User: The target is molybdenum cofactor guanylyltransferase from Thalassospira.

Target sequence: MTENTSPIPDADTTTPIFTGLVLAGGEGSRMGGNKPFRMLGQRRLIDHAITNARHDCSHILIASNEDPQKYAAHNCPVIADCPQPGLGPMAGILAGLNSLPANSDWLAVYAVDCPFLPSGLPGLLFAAITQVSENGQTAQHAAPQRTLAAHARYQGRDHYLASLWHRDMAPVISALLAQDQRRVRLALDGGNAKIVEIAAPQNPALAELLFANINRPEDLARLEHAAKDMGE

Starting minibinder: MSKFEQVEEIIFEYFKGNDQLRKQFKPYYRYLEARYGRKGDDYDPFALSKILRMLYYYVDDEDVKERLRDIFRSD

Co-folded model of the target and the binder:
Amino acid sequence: MTENTSPIPDADTTTPIFTGLVLAGGEGSRMGGNKPFRMLGQRRLIDHAITNARHDCSHILIASNEDPQKYAAHNCPVIADCPQPGLGPMAGILAGLNSLPANSDWLAVYAVDCPFLPSGLPGLLFAAITQVSENGQTAQHAAPQRTLAAHARYQGRDHYLASLWHRDMAPVISALLAQDQRRVRLALDGGNAKIVEIAAPQNPALAELLFANINRPEDLARLEHAAKDMGE
Amino acid sequence: MSKFEQVEEIIFEYFKGNDQLRKQFKPYYRYLEARYGRKGDDYDPFALSKILRMLYYYVDDEDVKERLRDIFRSD
């Protein structure tokens, strides 16, 4: 399906154009591999992630080291880890940052492990990043380093792969990978990342569904009832 | 008033008394307005689906959802 490509609003707006990165790579730990294509309700995990990305992003990239033909039906570019496979999600994020189109400085990350995210999340993360600049009254002249990233926190847990990254994070990630430091939190710390609290819905079933991670087969089965009841 | 402004009024009325939720959703509405609805031609057939998906986890009141659909049907 071809999206309608309306022109960007006039030059007076500061509204960013987001590029979505769907992290489809993974060892497939105890799920027996092929996790992106496992069904959750009526859709595969990767379809949930791509749908989330299409909601907020003008461009979508799929990070996978597998045969790109496996993703041909999605009509999204497939990019391989940088500098090499096997270095965890930061390698996918670096590849995504290096693949940003010219009109987009911001990479919004979507993990197939987390199929249910609120719409508008990249915009919420972006607002937190830019508000630090606008609220400089509290910074005095302890000139803090630039804020180049943000990630969600939900019900007391940090979701490092529900995150937004400025293109200038690429050298930060590259330096960490060169030192064999692979934890996403370290890159976020290096970018002075903002932590954005996301409110829980009042409905307990919806609150349990949002930001839920699928790491094991029982997670998939547990969430399938909630997803089916919501028409997902 | 643009359709996005009408939608914003419905959303803030629905989240009356919950400032965190209103602040959480406001940047998203502004992004959609800038992208799809700024110039008085404020209808984009795909904007409704994006707004309804945004609200899906926070609004389960079908009357509010129908008011949103009516705004996008009315022209």
């Amino acid at each position: 399906m071809t999206e309608n490509t309306s022109p960007i609003p006039d030059a007076d707006t500061t509204t960013p154009i987001f590029t979505g990165l769907v992290l489809a790579g993974g060892e497939g730990s105890r799920m027996g591999g092929n996790k992106p294509f496992r069904m959750l309700g009526q859709r595969r995990l990767i379809d949930h992630a791509i749908t989330n990305a299409r909601h907020d992003c003008s461009h979508i990239l799929i990070a996978s080291n597998e045969d790109p033909q496996k993703y041909a039906a999605h009509n999204c570019p497939v990019i391989a880890d940088c500098p090499q496979p096997g270095l965890g999600p930061m390698a996918g994020i670096l590849a995504g940052l290096n693949s940003l189109p010219a009109n987009s400085d911001w990479l919004a990350v979507y993990a197939v492990d987390c199929p249910f995210l609120p719409s508008g999340l990249p915009g919420l993360l972006f607002a937190a990043i830019t508000q630090v600049s606008e609220n400089g009254q509290t910074a005095q002249h302890a000139a803090p380093q630039r804020t180049l990233a943000a990630h969600a926190r939900y019900q007391g847990r940090d979701h490092y792969l529900a995150s937004l990254w400025h293109r200038d994070m690429a050298p930060v990630i590259s330096a960490l990978l060169a030192q064999d430091q692979r934890r996403v939190r370290l890159a976020l710390d290096g970018g002075n990342a903002k932590i954005v609290e996301i409110a829980a819905p009042q409905n307990p079933a919806l609150a349990e569904l949002l930001f839920a991670n699928i790491n094991r087969p029982e997670d998939l089965a547990r969430l399938e009832h909630a997803a089916k009841d919501m028409g997902e | 008033m643009s359709k996005f402004e009408q939608v914003e009024e419905i959303i803030f009325e629905y989240f009356k008394g919950n400032d965190q939720l209103r602040k959480q959703f406001k940047p998203y509405y502004r992004y959609l307005e800038a992208r799809y609805g700024r110039k008085g031609d404020d209808y984009d057939p795909f904007a409704l689906s994006k707004i309804l998906r945004m609200l899906y986890y926070y609004v389960d009141d079908e009357d509010v959802k129908e008011r949103l659909r009516d705004i996008f049907r009315s022209d």

All structures and binding outcomes here are computed predictions, not measurements.

Does p.Phe46Lys make the binder hold the target more tightly or more loosely?

Advisor: Far more tightly, by prediction, so this becomes the best design so far. Neither side chain at this helix 4 position makes steady target contact, so the benefit seems indirect. The pose shifts: binder Arg35 and Arg53 gain packing against target Thr15 and Ser119, respectively, while binder Tyr57 leaves target Leu117.

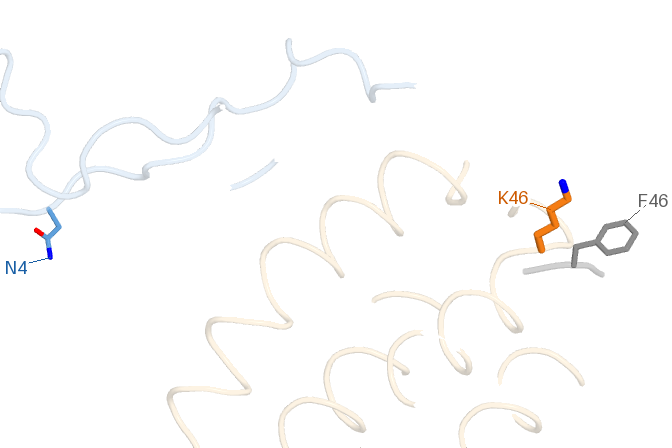
The p.Phe46Lys change with target Asn4, showing the old side chain in gray, the new in orange and the target in blue. Only one of the repeated predictions is pictured each time, with dashes for its possible hydrogen bonds; the text counts only contacts that most of the models share.

User: How does p.Asp60Leu affect affinity?

Advisor: Predicted affinity falls sharply. This loop aspartate has no steady target partner, yet with leucine the binder cannot be placed reliably. The contacts do not explain why.

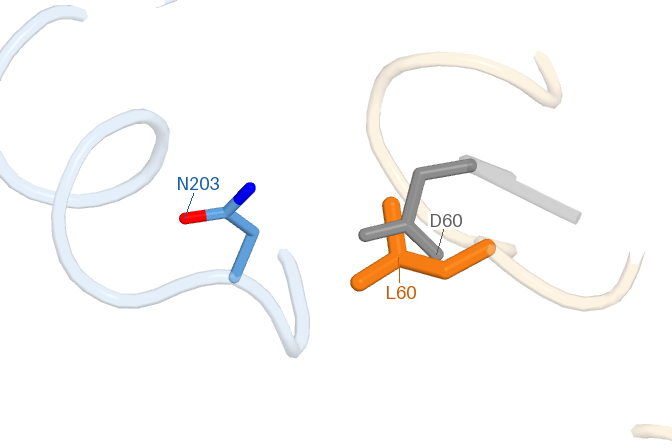
The p.Asp60Leu change with target Asn203.

User: Is p.Ala34Asn/p.Arg53Leu worse than the best design so far?

Advisor: Yes, it is predicted to be much worse. Binder position 34, in helix 2, only grazes the target either way. In helix 4, Leu53 still rests against target His55 but loses arginine's hydrogen bond to it and contact with target Ser119. Losing that polar reach may matter, though neither change is isolated.

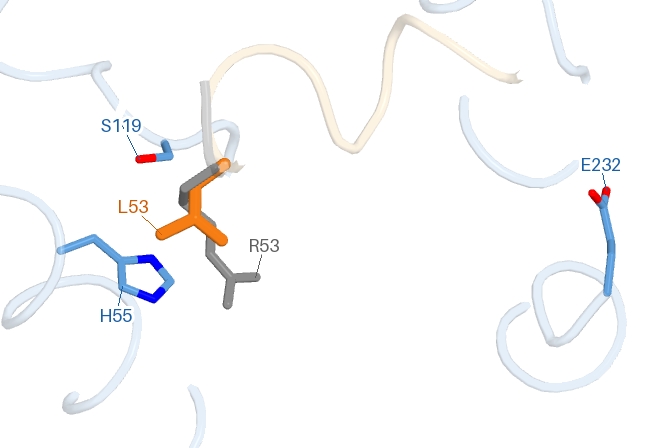
The p.Arg53Leu change with target His55, Ser119 and Glu232.

User: Does it bind better with p.Pro27Tyr/p.Lys50Glu/p.Arg53Thr?

Advisor: No, modelled binding is far worse, with no dependable pose. Binder Pro27 only brushes the target, but Lys50 and Arg53 both hydrogen-bond to target His55, the lysine to its backbone. Glutamate cannot replace that donor and threonine is much shorter than arginine, which may explain the loss.

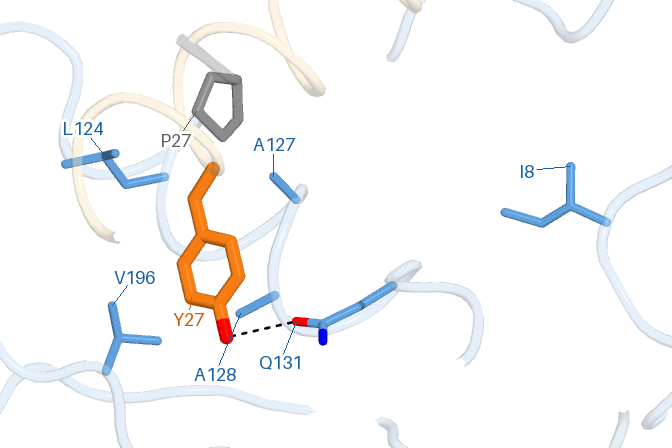
The p.Pro27Tyr change with target Leu124, Ala127 and Gln131.

User: Which binds more tightly, p.Pro27Tyr/p.Ala34Asn/p.Arg35Ser or the best design so far?

Advisor: The mutant is predicted to, and all three helix 2 changes carry forward. Binder Tyr27 lies against target Ala127 and hydrogen-bonds to target Gln131. Binder Ser35 keeps the packing against target Thr15 and adds a hydrogen bond from its own backbone, while Asn34 stays peripheral. The pose shifts, moving binder Tyr31 from target Thr15 to Phe126. Removing proline may also steady the helix, but no single change can be credited.

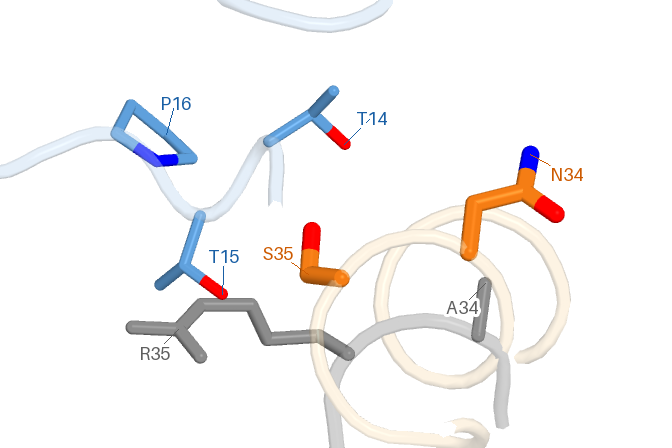
The p.Arg35Ser and p.Ala34Asn changes with target Thr14, Thr15 and Pro16, the old binder overlaid on the new pose.

User: Should I prioritize p.Phe15Leu/p.Leu21Asn/p.Arg38Glu?

Advisor: No, expected binding drops steeply. Beforehand, binder Leu21 in helix 2 sits against target Ala199 and Gln202, binder Phe15 skims that glutamine, and binder Arg38 has no steady partner. The mutant has no reliable pose, leaving the cause unresolved.

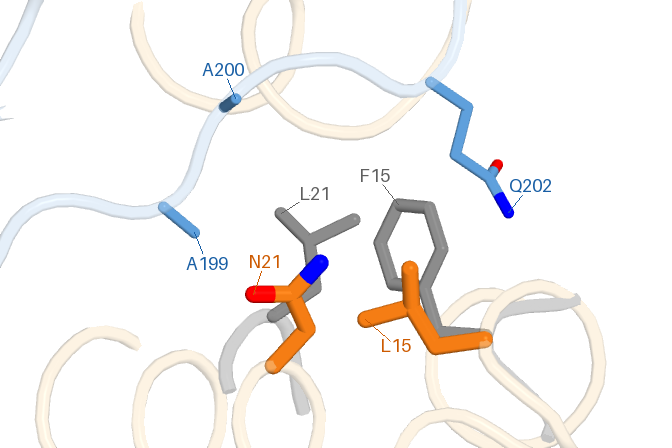
The p.Leu21Asn and p.Phe15Leu changes overlaid on the earlier pose, with target Ala199, Ala200 and Gln202.

User: Does p.Leu21Val/p.Tyr57Arg/p.Tyr58Arg bind more tightly or more loosely?

Advisor: Far more loosely, by prediction, and its placement is uncertain. In helix 4, binder Tyr57 contacts target Leu210 and Met230, while binder Tyr58 covers target Ala199 through Pro201 and hydrogen-bonds to the Ala199 backbone. Two charged arginines probably suit this largely nonpolar surface poorly, though valine may contribute.

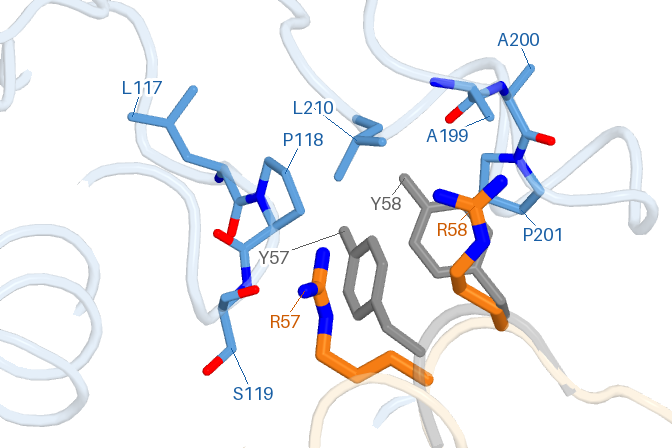
The p.Tyr58Arg and p.Tyr57Arg changes overlaid on the earlier pose, with target Pro118, Ala199, Pro201 and Leu210.

User: Evaluate the effect of p.Tyr31Leu/p.Met54Gln on affinity.

Advisor: Computed affinity decreases greatly. In helix 2, binder Leu31 loses the ring's contacts with target Pro16 and Phe126, touching Thr13 and Thr14 instead. In helix 4, binder Gln54 retains target Ser119 but loses Gly120 and Leu124. Both changes give up nonpolar packing, a plausible cause.

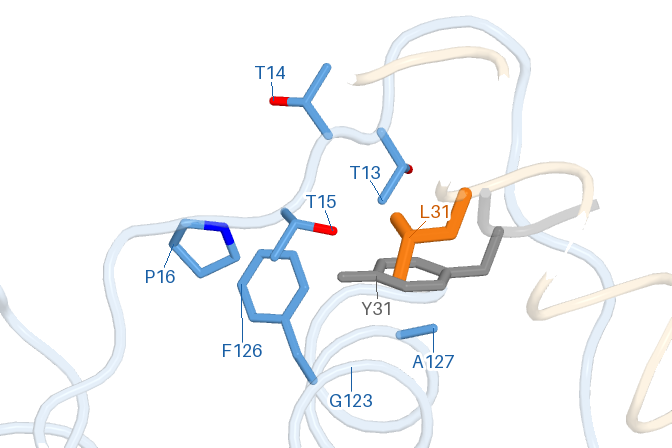
The p.Tyr31Leu change with target Thr13, Thr14, Pro16, Gly123 and Phe126.

User: Is p.Leu21Asn/p.Asp41Val worse at binding?

Advisor: No, it is predicted to be better, and both changes stay. Binder Asn21 trades leucine's packing for a hydrogen bond to the backbone of target Ala200, and binder Asn18 gains one to target Gln202. An amide seems suited to this loop's available backbone, although it did not rescue the earlier mutant containing it. Binder position 41, in helix 3, makes no steady contact but could contribute indirectly.

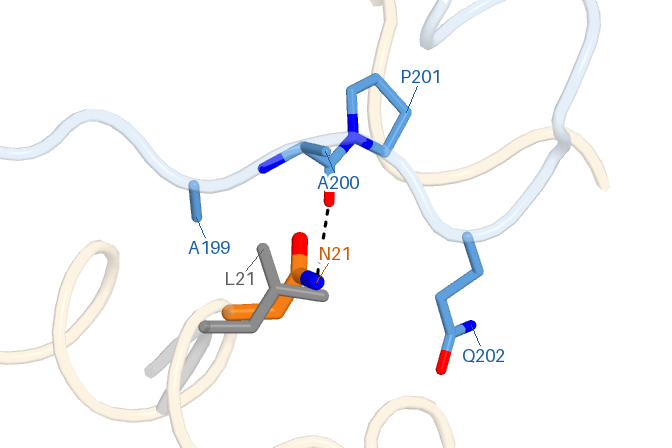
The p.Leu21Asn change with target Ala199 through Gln202.

User: Does p.Lys23Pro improve binding?

Advisor: No, predicted binding is much worse, and no trustworthy pose emerges. Binder Lys23 has no steady target contact, but proline lacks the backbone hydrogen that a helix needs and probably distorts helix 2.

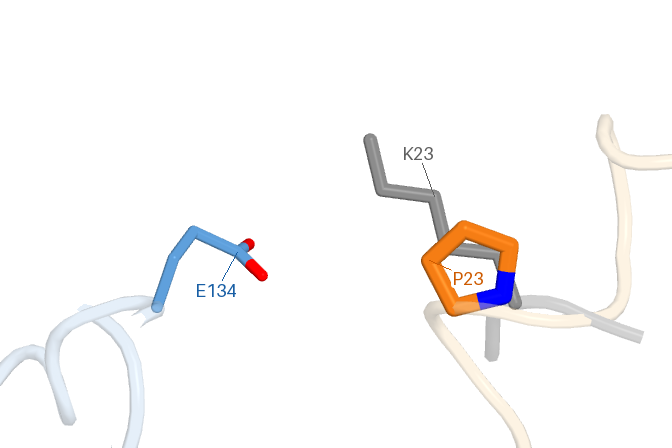
The p.Lys23Pro change with target Glu134.

User: Which holds more tightly, p.Ser35Lys/p.Asp60Leu or the best design so far?

Advisor: The best design so far, by a wide predicted margin. Binder Ser35 sits against target Thr15, and binder Asp60 now hydrogen-bonds to target Asn203 and touches Leu206. Lysine may crowd the first site, and leucine's side chain cannot hydrogen-bond at the second, but the mutant's pose is too uncertain to tell.

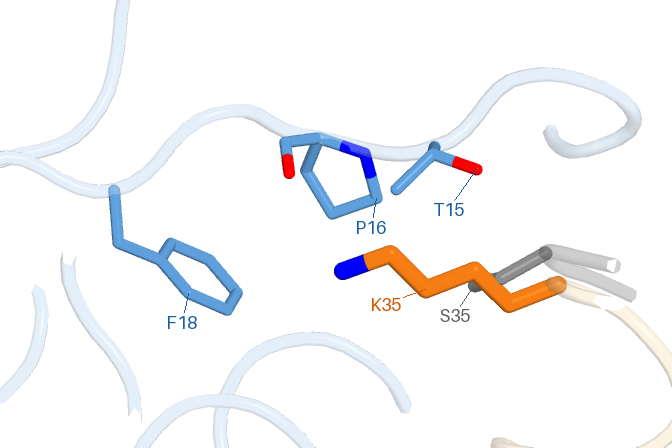
The p.Ser35Lys change overlaid on the earlier pose, with target Thr15, Pro16 and Phe18.

User: Is p.Asn18Gly/p.Asn34Ile worth prioritizing?

Advisor: No, computed binding falls a long way. Glycine in the binder's loop loses Asn18's hydrogen bond and packing with target Gln202, and may add flexibility. Binder Ile34 gains nonpolar contact with target Phe126, but that does not rescue the pair.

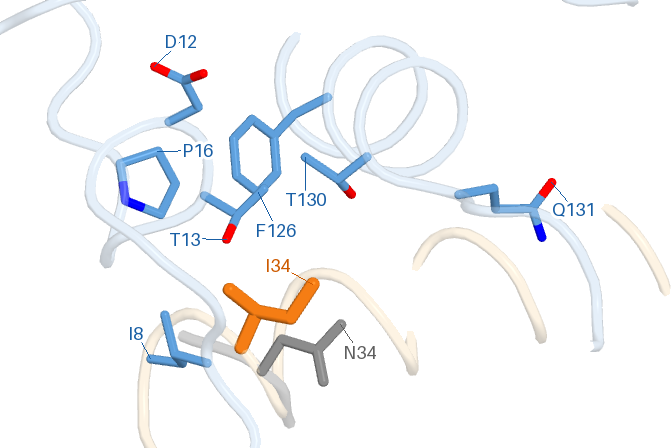
The p.Asn34Ile change with target Pro16, Phe126 and Thr130.

User: Is binding tighter or looser with p.Tyr14Phe/p.Tyr56Glu?

Advisor: Much looser, as modelled. Binder position 14, in helix 1, grazes target Gln202 with either ring. In helix 4, Glu56 loses tyrosine's hydrogen bond to target Glu232 and may repel that acid. Binder Asn18 also loses its hydrogen bond to target Gln202.

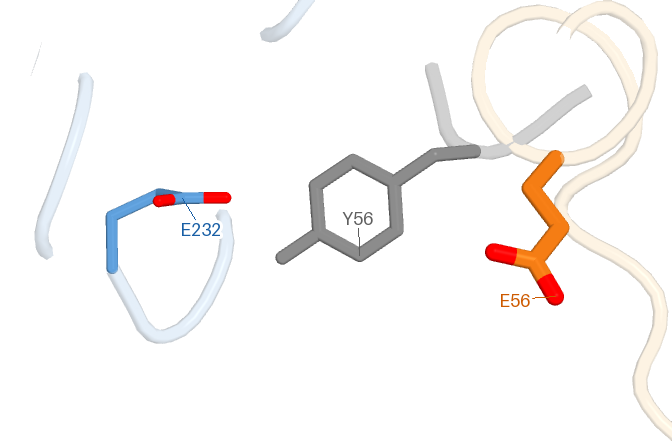
The p.Tyr56Glu change with target Glu232.

User: What does p.Leu55Ala/p.Tyr57Gln do to affinity?

Advisor: Predicted affinity increases, so both helix 4 changes carry forward. Binder Gln57 exchanges tyrosine's contacts with target Leu210 and Met230 for Pro118 and Leu206, and hydrogen-bonds to the target's Ser119 backbone. Again, a neutral amide seems to suit a target loop. Binder position 55 has no steady contact either way, and its share is unknown.

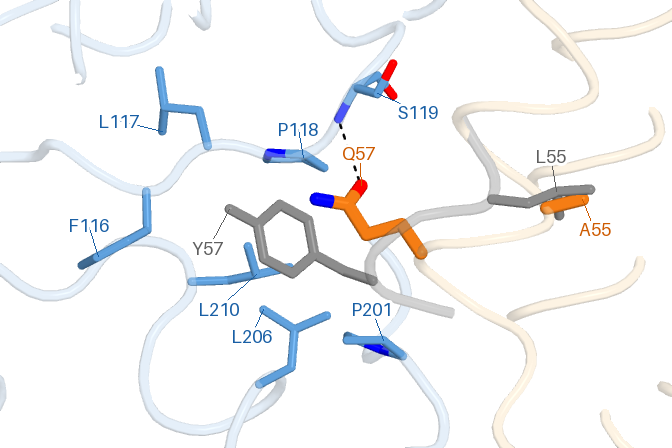
The p.Tyr57Gln and p.Leu55Ala changes with target Pro118, Ser119, Leu206 and Leu210.

User: Is p.Tyr14His/p.Ser35Lys worse than the best design so far?

Advisor: Yes, far worse in prediction, with no settled pose. Binder Tyr14 now rests against target Gln202, and the backbone of binder Ser35 hydrogen-bonds to target Thr15. Both Lys35 mutants fare badly, but each carries another change, and the original arginine fits here, so size alone is a doubtful explanation.

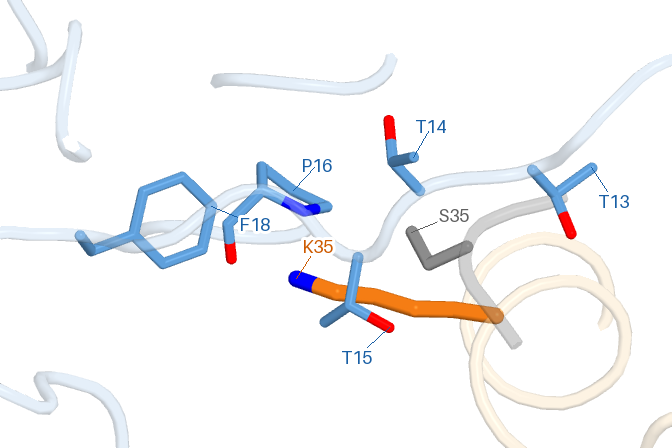
The p.Ser35Lys change overlaid on the earlier pose, with target Thr13 through Pro16 and Phe18.

User: Does it bind better with p.Tyr36His/p.Arg53Ile?

Advisor: No, it is expected to bind much worse. Binder His36, in helix 2, loses tyrosine's contact with target Thr15. Binder Ile53 leaves target His55 and scarcely reaches Ser119. Every shorter replacement for Arg53 accompanies a loss, suggesting that reach matters, though none is tested alone.

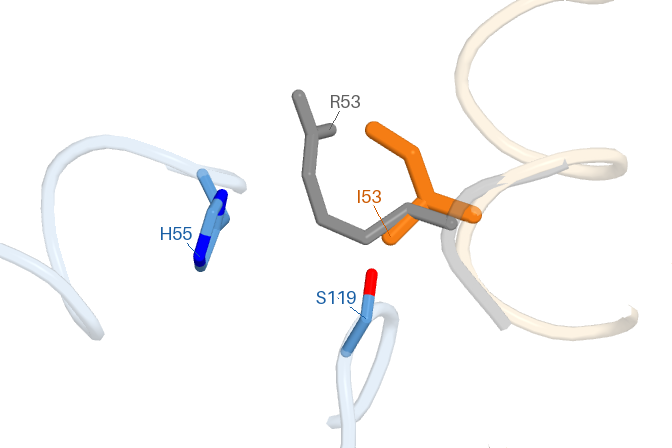
The p.Arg53Ile change with target His55 and Ser119.

User: Compare p.Tyr31Asn with the best design so far: which binds more tightly?

Advisor: The best design so far is predicted to bind far more tightly. Binder Tyr31 nestles among target Pro16, Phe18, Gly123 and Phe126, whereas asparagine offers only a hydrogen bond to the Gly123 backbone. Even with new hydrogen bonds elsewhere, that apparently cannot replace a ring filling a nonpolar patch.

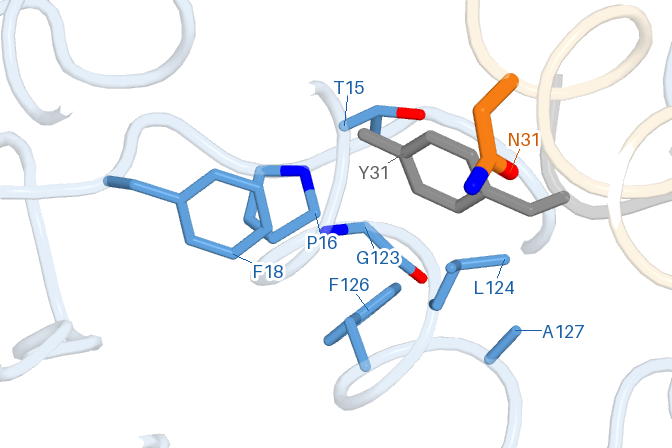
The p.Tyr31Asn change with target Pro16, Phe18, Gly123 and Phe126.

User: Which design is best overall, and what does this target want?

Advisor: The best is p.Leu21Asn/p.Pro27Tyr/p.Ala34Asn/p.Arg35Ser/p.Asp41Val/p.Phe46Lys/p.Leu55Ala/p.Tyr57Gln, predicted to bind far better than the start, with a confidently modelled interface.

Final sequence: MSKFEQVEEIIFEYFKGNDQNRKQFKYYYRYLENSYGRKGVDYDPKALSKILRMAYQYVDDEDVKERLRDIFRSD

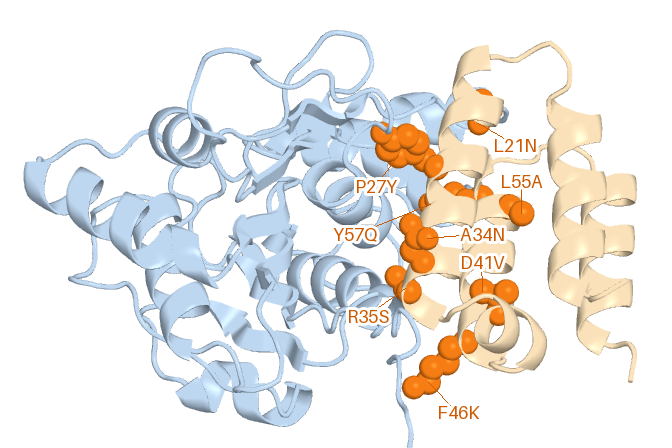
The final complex, with the target pale blue, the binder pale orange and side chains that differ from the start as orange spheres.

The predictions favor nonpolar packing from binder helices 2 and 4. The clearest case is an aromatic ring at binder position 31, against target Pro16, Phe18 and Phe126. Binder Tyr28 and Met54 cover target Gly120 and Leu124, while binder Tyr58 lies along target Ala199 through Pro201.

Around these, they favor neutral polar residues that hydrogen-bond to loop backbones: binder Asn21, Gln24 and Gln57 to target Ala200, Ala199 and Ser119, respectively, and the backbone of binder Ser35 to target Thr15. They also favor long, basic side chains at binder positions 50 and 53 beside target His55, and lysine over phenylalanine at binder position 46, despite its lack of steady contact.

Single changes argue against Pro23, Asn31 and Leu60 in the binder. Less certainly, since the changes come in groups, the predictions disfavor shortening binder Arg53, or giving the binder Lys35, Glu56 or arginines at positions 57 and 58.